# Side-chain changes in a nanobody directed at a DUF1844 protein

The target was a DUF1844 domain-containing protein from an unclassified Desulfuromonas, possibly represented here by a single domain. The site was an almost entirely helical surface of mixed hydrophobic and charged residues, which a 116-residue nanobody met with its three CDR loops and part of its framework. All structures and binding effects were computed rather than measured, and may be mistaken.

Target sequence: MRISDRYRMVFDAISGHLARMRQAEQEKTAGVLDCIANAVSELRAQLETVGEIPQIKLEQRLAPILLSVHALLDRARVLLEADGCNDDAAAIWELEQQIYRLLNDL

Starting nanobody: QVQLVESGGGLVQPGGRLRLSCAASGFTGSPEVMQWYRQSPGTERELVAAIIGKRGFIDYGDSVKGRFTISRDNAKTTVYLEMNSLKPEDTATYYCSAHYKKQRYWGRGTQVTVSS

Numbering runs sequentially along each chain, without an antibody scheme. Changes always refer to the nanobody, and each candidate was built from and compared with the current lead, initially the starting design.

## 1. E32R/G53L/K102F

E32 in CDR1 lay against target Y100, G53 in CDR2 grazed target Y100 and N104, and K102 in CDR3 rested on target W93. Replacing them with arginine, leucine and phenylalanine gave a large predicted loss. No reliable pose emerged; leucine may have crowded the space at 53, although it was not tested alone.

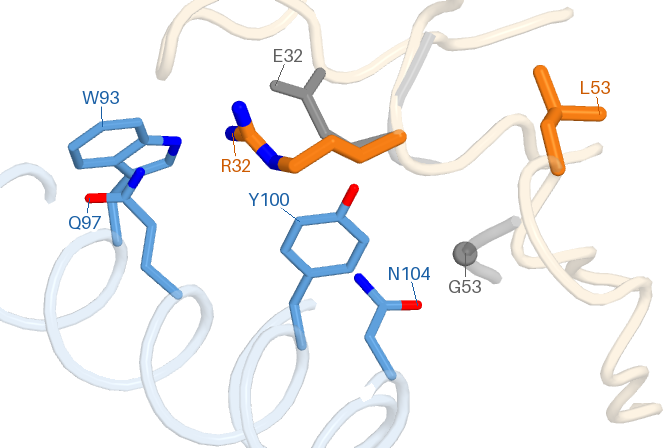
E32R and G53L overlaid on the earlier pose, with old side chains gray, new ones orange and target W93, Q97, Y100 and N104 blue. Dashes in these pictures mark polar contacts in a single prediction; the discussion ignores those that don't recur across predictions.

## 2. E32S/G53S/F57Y

Serines replaced E32 and G53 beside target Y100, while tyrosine replaced F57, a CDR2 ring covering target E59, A63, L67 and L103. The candidate ranked far worse. Its placement was uncertain, though a side chain at 53 or a hydroxyl on that largely hydrophobic patch could have been responsible.

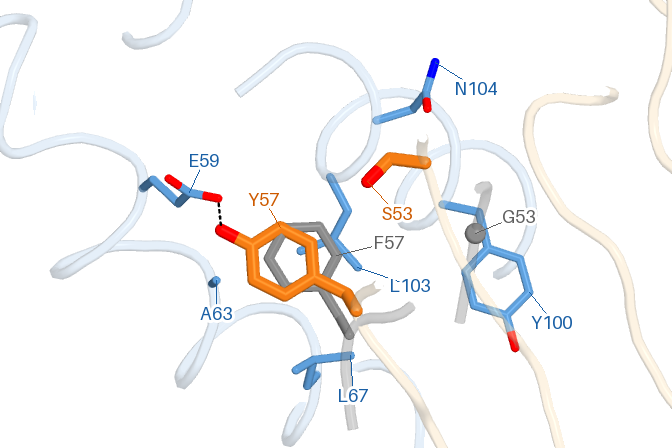
F57Y and G53S near target A63, L67, Y100 and L103.

## 3. F57R/K102R/R104I

Arginines replaced F57 on the hydrophobic patch and K102 on target W93. Isoleucine replaced R104 in CDR3, which had formed a salt bridge with target D74. A much weaker binder was expected.

The pose shifted. R57 paired with target E59 but left L67, R102 approached the like-charged target R101, and I104 settled on target W93 and Q97. Nanobody Q35 and Y37 also lost their hydrogen bonds to target D74, suggesting that the new contacts could not compensate for abandoning this aspartate.

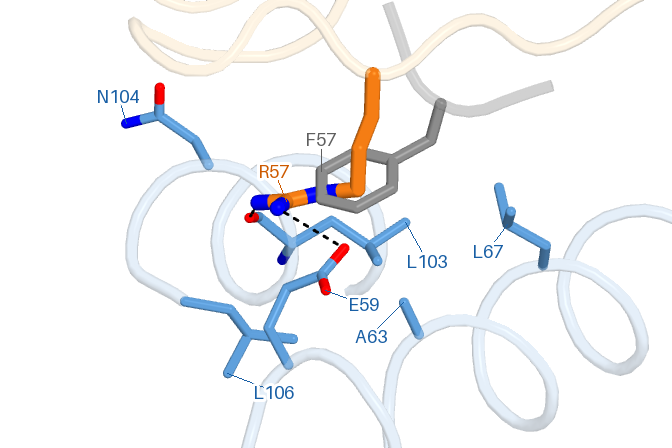
F57R near target E59, A63, L67 and L103.

## 4. R55K/F57L/R104W

R55 in CDR2, which reached target E59 and the L106 backbone, became lysine. Leucine replaced F57 over target L67, and tryptophan replaced R104 at target D74. The predicted loss was large. No convincing complex formed, perhaps because a packing ring and a salt bridge were removed together.

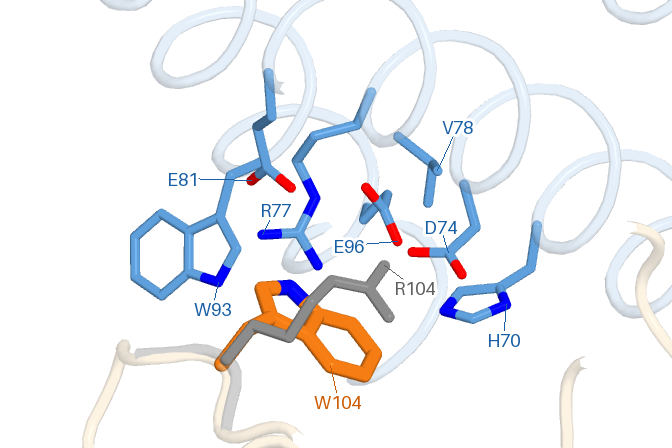
R104W overlaid on the earlier pose near target D74, R77, E81 and W93.

## 5. V33D/G53P/K102R

Aspartate replaced V33, a CDR1 contact with target Y100, proline replaced the nearby G53, and arginine replaced K102 on target W93. This combination ranked far worse and could not be placed reliably. Burying a carboxylate or constraining the CDR2 backbone might each have been costly.

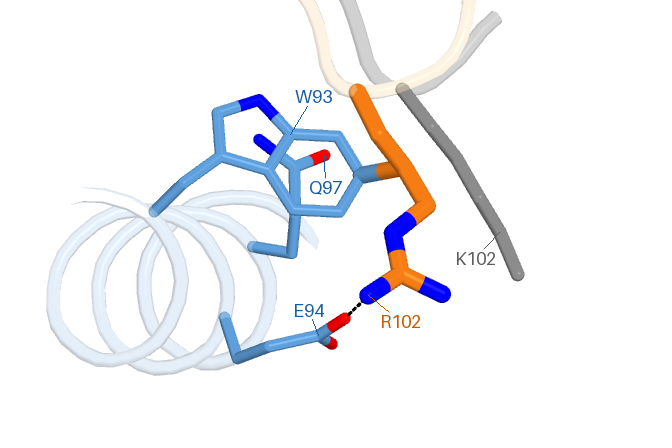
K102R near target W93, E94 and Q97.

## 6. I52V/F57I/D59N/Q103K

In CDR2, I52, F57 and D59 all touched target L67, with I52 also reaching H70 and Y100. They became valine, isoleucine and asparagine, while Q103, at the edge of target W93, became lysine. The candidate was expected to bind much more weakly. Its pose was unresolved, but two smaller side chains plausibly left L67 poorly covered.

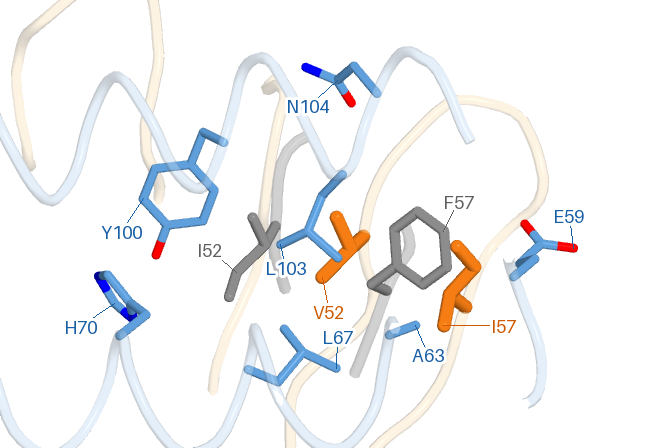
F57I and I52V near target A63, L67, H70 and Y100.

## 7. K54S/R55K/K102R/Q103T

Serine replaced K54, whose backbone hydrogen-bonded to target N104, and lysine replaced R55 at target E59. Near target W93, K102 became arginine and Q103 threonine. The ranking was essentially unchanged, and the starting design remained the current lead.

S54 added a hydrogen bond to target N104, K55 preserved the arginine's contacts, and R102 gained a salt bridge with target E94. Nanobody H99 lost its bond to target R77, possibly offsetting these additions.

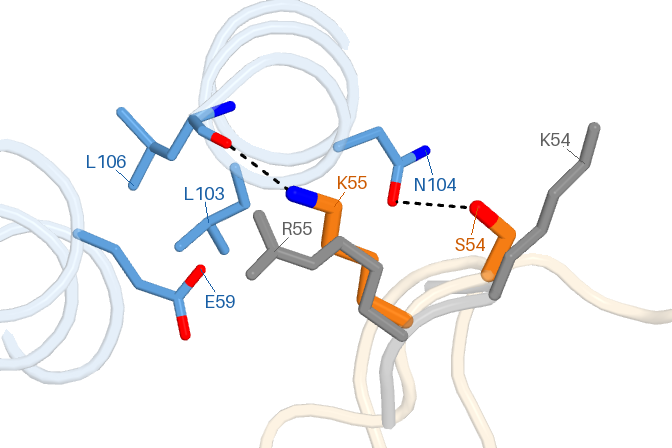
R55K and K54S near target E59, N104 and L106.

## 8. F57P/I58V/H99F

Proline replaced F57 on the hydrophobic patch, valine replaced I58 at the margin of target L67, and phenylalanine replaced H99, the CDR3 partner of target R77. A large predicted loss followed. With no dependable pose, the removal of ring packing and a hydrogen bond was only a possible explanation.

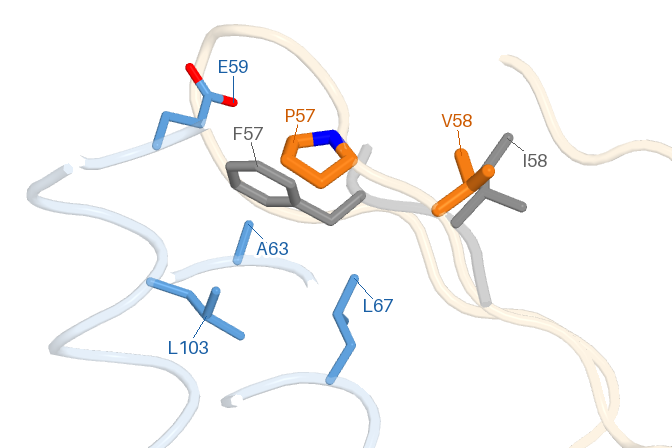
F57P and I58V near target E59, A63, L67 and L103.

## 9. G53A

A single methyl group was added to G53, which lightly touched target Y100 and N104. The candidate ranked far worse and had no reliable pose. This isolated change suggested that the loop needed glycine's small size or backbone freedom, consistent with the earlier leucine, serine and proline variants.

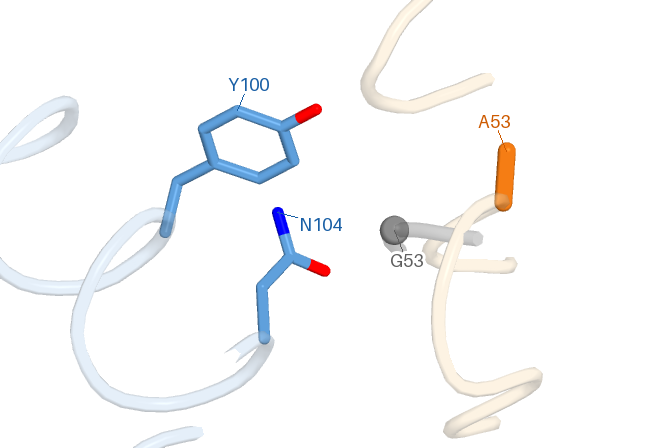
G53A overlaid on the earlier pose near target Y100 and N104.

## 10. P31F/K54S/H99W/K102R

P31, which had no consistent target contact, became phenylalanine, and H99, bonded to target R77, became tryptophan. K54 at target N104 became serine and K102 at target W93 arginine. Much weaker binding was expected, and the pose was indeterminate. Since K54S and K102R had been tolerated in candidate 7, the new aromatic residues were the likelier cause.

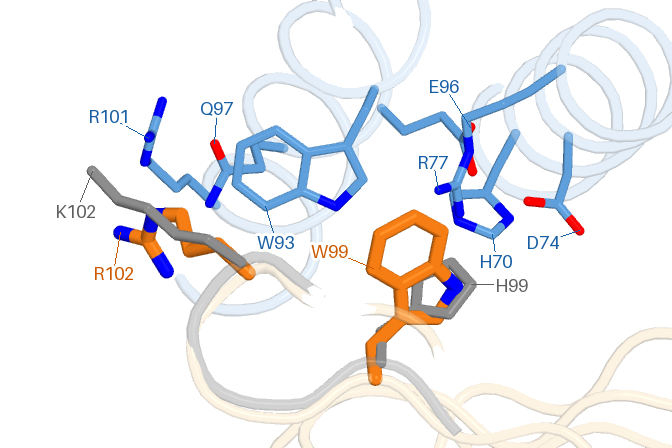
H99W and K102R overlaid on the earlier pose near target D74, R77 and W93.

## 11. V33H/Q35K/K54H

Histidines replaced V33 against target Y100 and K54 beside target N104, while lysine replaced Q35, a hydrogen-bond partner of target D74. The result was a large predicted loss, without a trustworthy pose. Although lysine complements aspartate in charge, it or H33 may have fitted poorly.

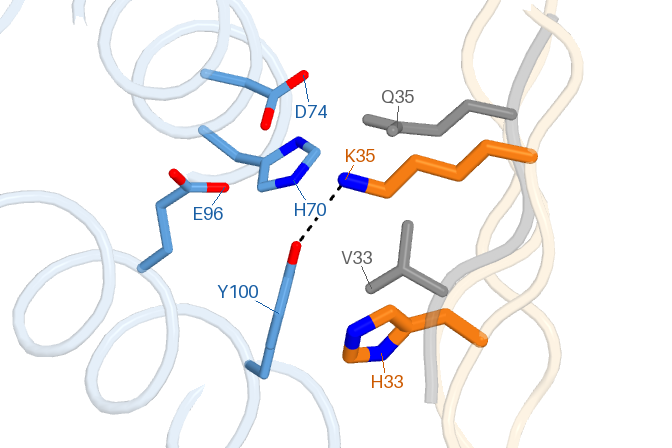
Q35K and V33H near target H70, D74 and Y100.

## 12. K54F

Phenylalanine alone replaced K54, which engaged target N104 through its backbone. The candidate ranked about level with the current lead and was not adopted. The backbone bond persisted, suggesting that side-chain identity mattered little here.

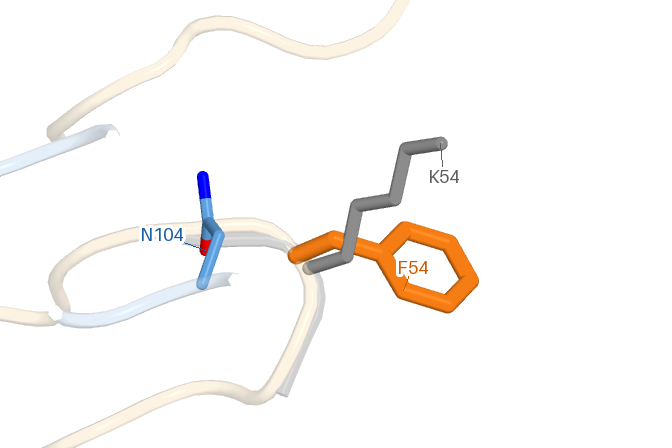
K54F beside target N104.

## 13. K54F/D59F/H99Q

K54F beside target N104 was combined with phenylalanine in place of D59, which lay on target L67, and glutamine in place of H99, bonded to target R77. This gave a predicted gain, and the candidate became the current lead.

F59 spread over target L67, S68 and A71, a surface better suited to a ring than a carboxylate. Q99 hydrogen-bonded to both target D74 and R77, as an amide that donates and accepts can. F54 only grazed target N104 and had been neutral alone, so the gain probably came from one or both of the other changes.

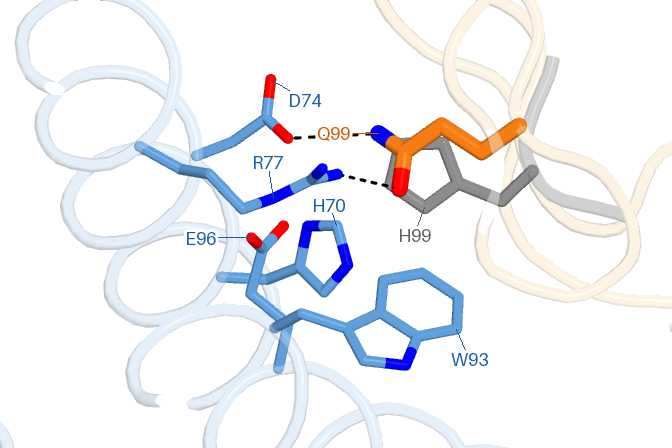
H99Q near target H70, D74 and R77.

## 14. I52F

I52, lying against target L67, H70 and Y100, was enlarged to phenylalanine. The candidate was expected to be a stronger binder and became the current lead. F52 touched the same three residues, probably filling the space between them more completely. Nanobody R55 moved its hydrogen bond from the backbone of target L106 to that of N104, and nanobody V33 lost contact with target H70.

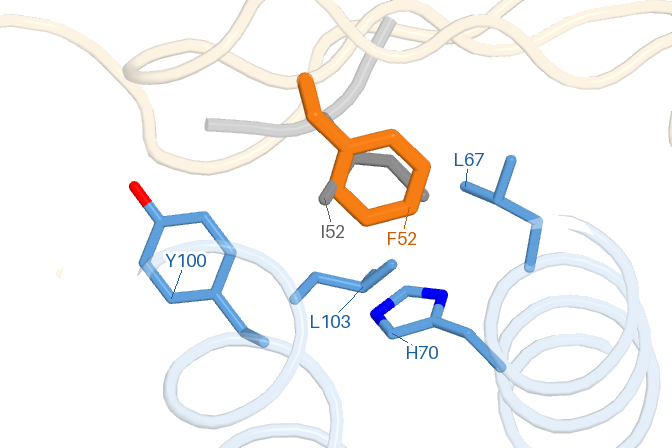
I52F among target L67, H70, Y100 and L103.

## 15. E32Q/F54W/R55V/K101R

Glutamine replaced E32 on target Y100, tryptophan replaced F54 on target N104, and valine replaced R55, which bonded to target E59 and N104. K101, whose backbone bonded to target W93, became arginine. The candidate ranked worse.

Q32 kept its packing, but W54 made no stable contact, V55 scarcely reached target N104, and R101 only brushed target W93. The loss of several peripheral contacts probably explained the decline.

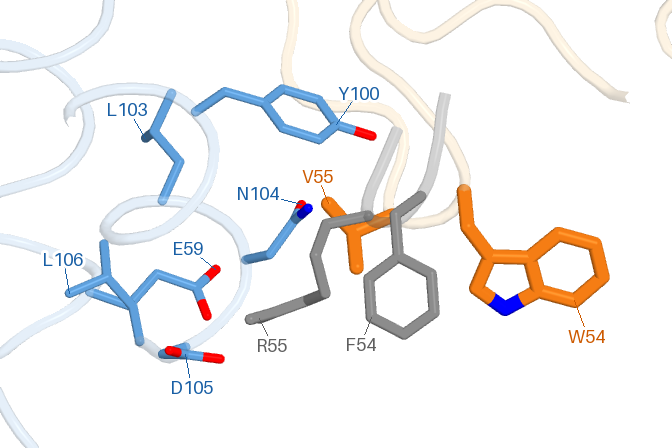
R55V and F54W near target E59, N104 and L106.

## 16. F52L/F54L/R55Y/F59D

Leucines replaced F52, between target L67, H70 and Y100, and F54, on target N104. Tyrosine replaced R55, the partner of target E59, and F59, spanning target L67 to A71, reverted to aspartate. The predicted loss was large.

On the target, L52 retained only H70, D59 only L67 and Y55 only packing on N104, while L54 grazed Y100. Thinner hydrophobic coverage and the loss of polar bonds probably both contributed.

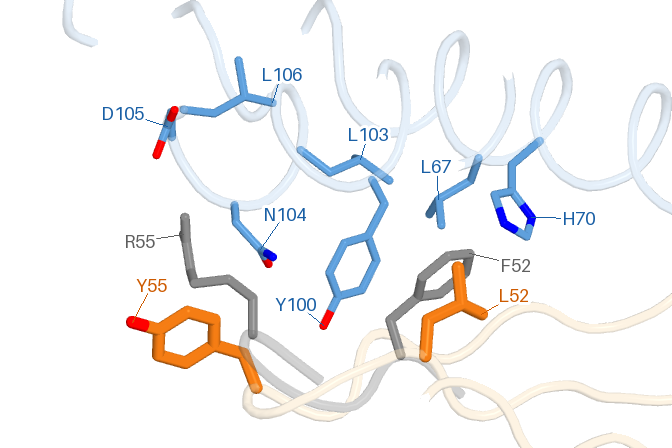
F52L and R55Y near target L67, H70, Y100 and N104.

## 17. E32G/Q99R/R104H

Glycine replaced E32 on target Y100, arginine replaced Q99 between target D74 and R77, and histidine replaced R104, now paired with target D74 and E81. A far weaker binder was expected. No pose was secure, but R99 might have repelled target R77, and a largely neutral histidine would be unlikely to sustain the salt bridges.

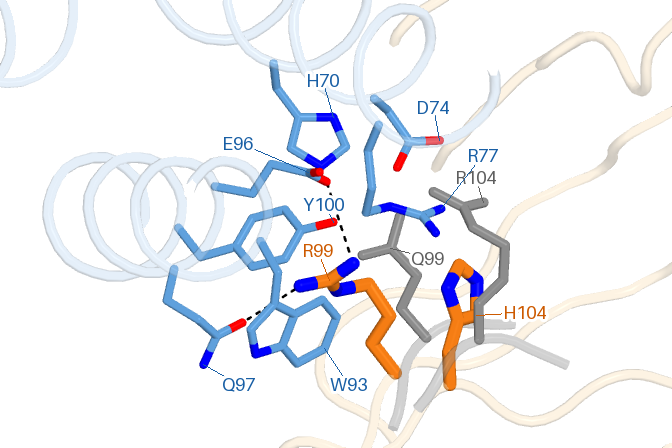
Q99R and R104H near target H70, D74, R77 and W93.

## 18. F54Q

Glutamine replaced F54, which rested on target N104. The predicted effect was neutral, and the current lead was retained. Q54 both packed against and hydrogen-bonded to target N104, and nanobody E32 gained a bond to target Q97. Such bonds may have added little because they competed with water.

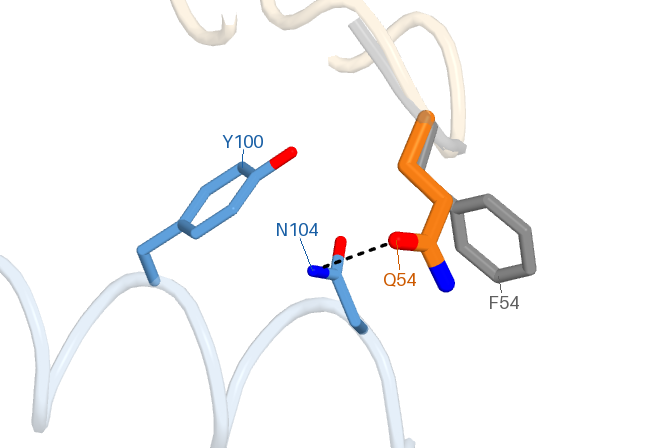
F54Q near target Y100 and N104.

## 19. E32Y/F54Y/R55K/F59W

Tyrosines replaced E32 on target Y100 and F54 on target N104. Lysine replaced R55, bonded to target E59 and N104, and tryptophan replaced F59 over target L67, S68 and A71. The candidate ranked better and became the current lead.

Y32 packed against target H70, Q97 and Y100 and hydrogen-bonded to the first two, while the backbone of nanobody G53 gained a bond to target Y100. Y54 and K55 stayed on target N104, although the E59 salt bridge disappeared, and W59 covered target L67 and A71. The wider reach of Y32 was a plausible source of the gain, but no variant isolated it.

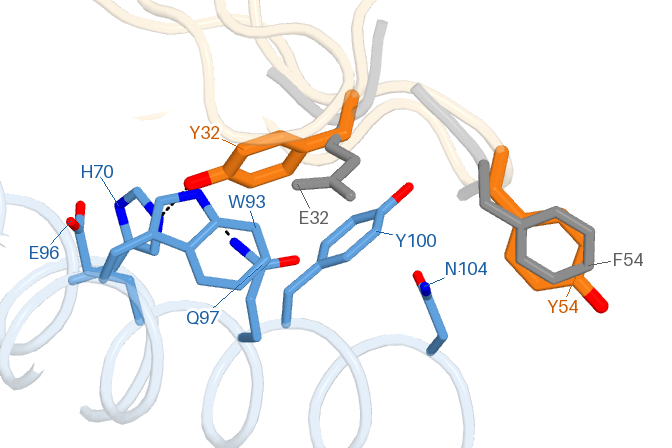
E32Y and F54Y near target H70, Q97, Y100 and N104.

## What the predictions favored

Candidate 19 was the best design overall. It carried E32Y/I52F/K54Y/R55K/D59W/H99Q relative to the start, ranked far better, and had a confidently predicted interface.

Final nanobody: QVQLVESGGGLVQPGGRLRLSCAASGFTGSPYVMQWYRQSPGTERELVAAIFGYKGFIWYGDSVKGRFTISRDNAKTTVYLEMNSLKPEDTATYYCSAQYKKQRYWGRGTQVTVSS

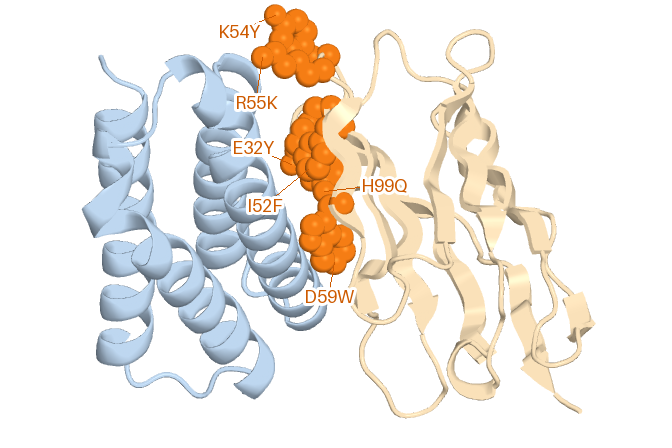
The final complex, with the target pale blue, the nanobody pale orange and side chains differing from the start as orange spheres.

The predictions favored aromatic coverage of the target surface formed by A63, L67, H70, A71, Y100 and L103, supplied by nanobody Y32, F52, F57 and W59. Of these, only F52 was shown to help in isolation. Target D74 was best served by a polar network of nanobody Q35, Y37, Q99 and R104, with Q99 also reaching target R77 and R104 pairing with target E81. Framework residues L47, Y37 and W106 covered target A71 and V78, while nanobody K102 met target W93 and E94. At the edge, nanobody position 54 accepted varied side chains, and position 55 suited a long basic one.

The clearest change to avoid was any side chain at nanobody G53. Replacing nanobody F57 or R104, shrinking position 52, or putting phenylalanine, tryptophan or arginine at 99 also accompanied large predicted losses, although always alongside other changes.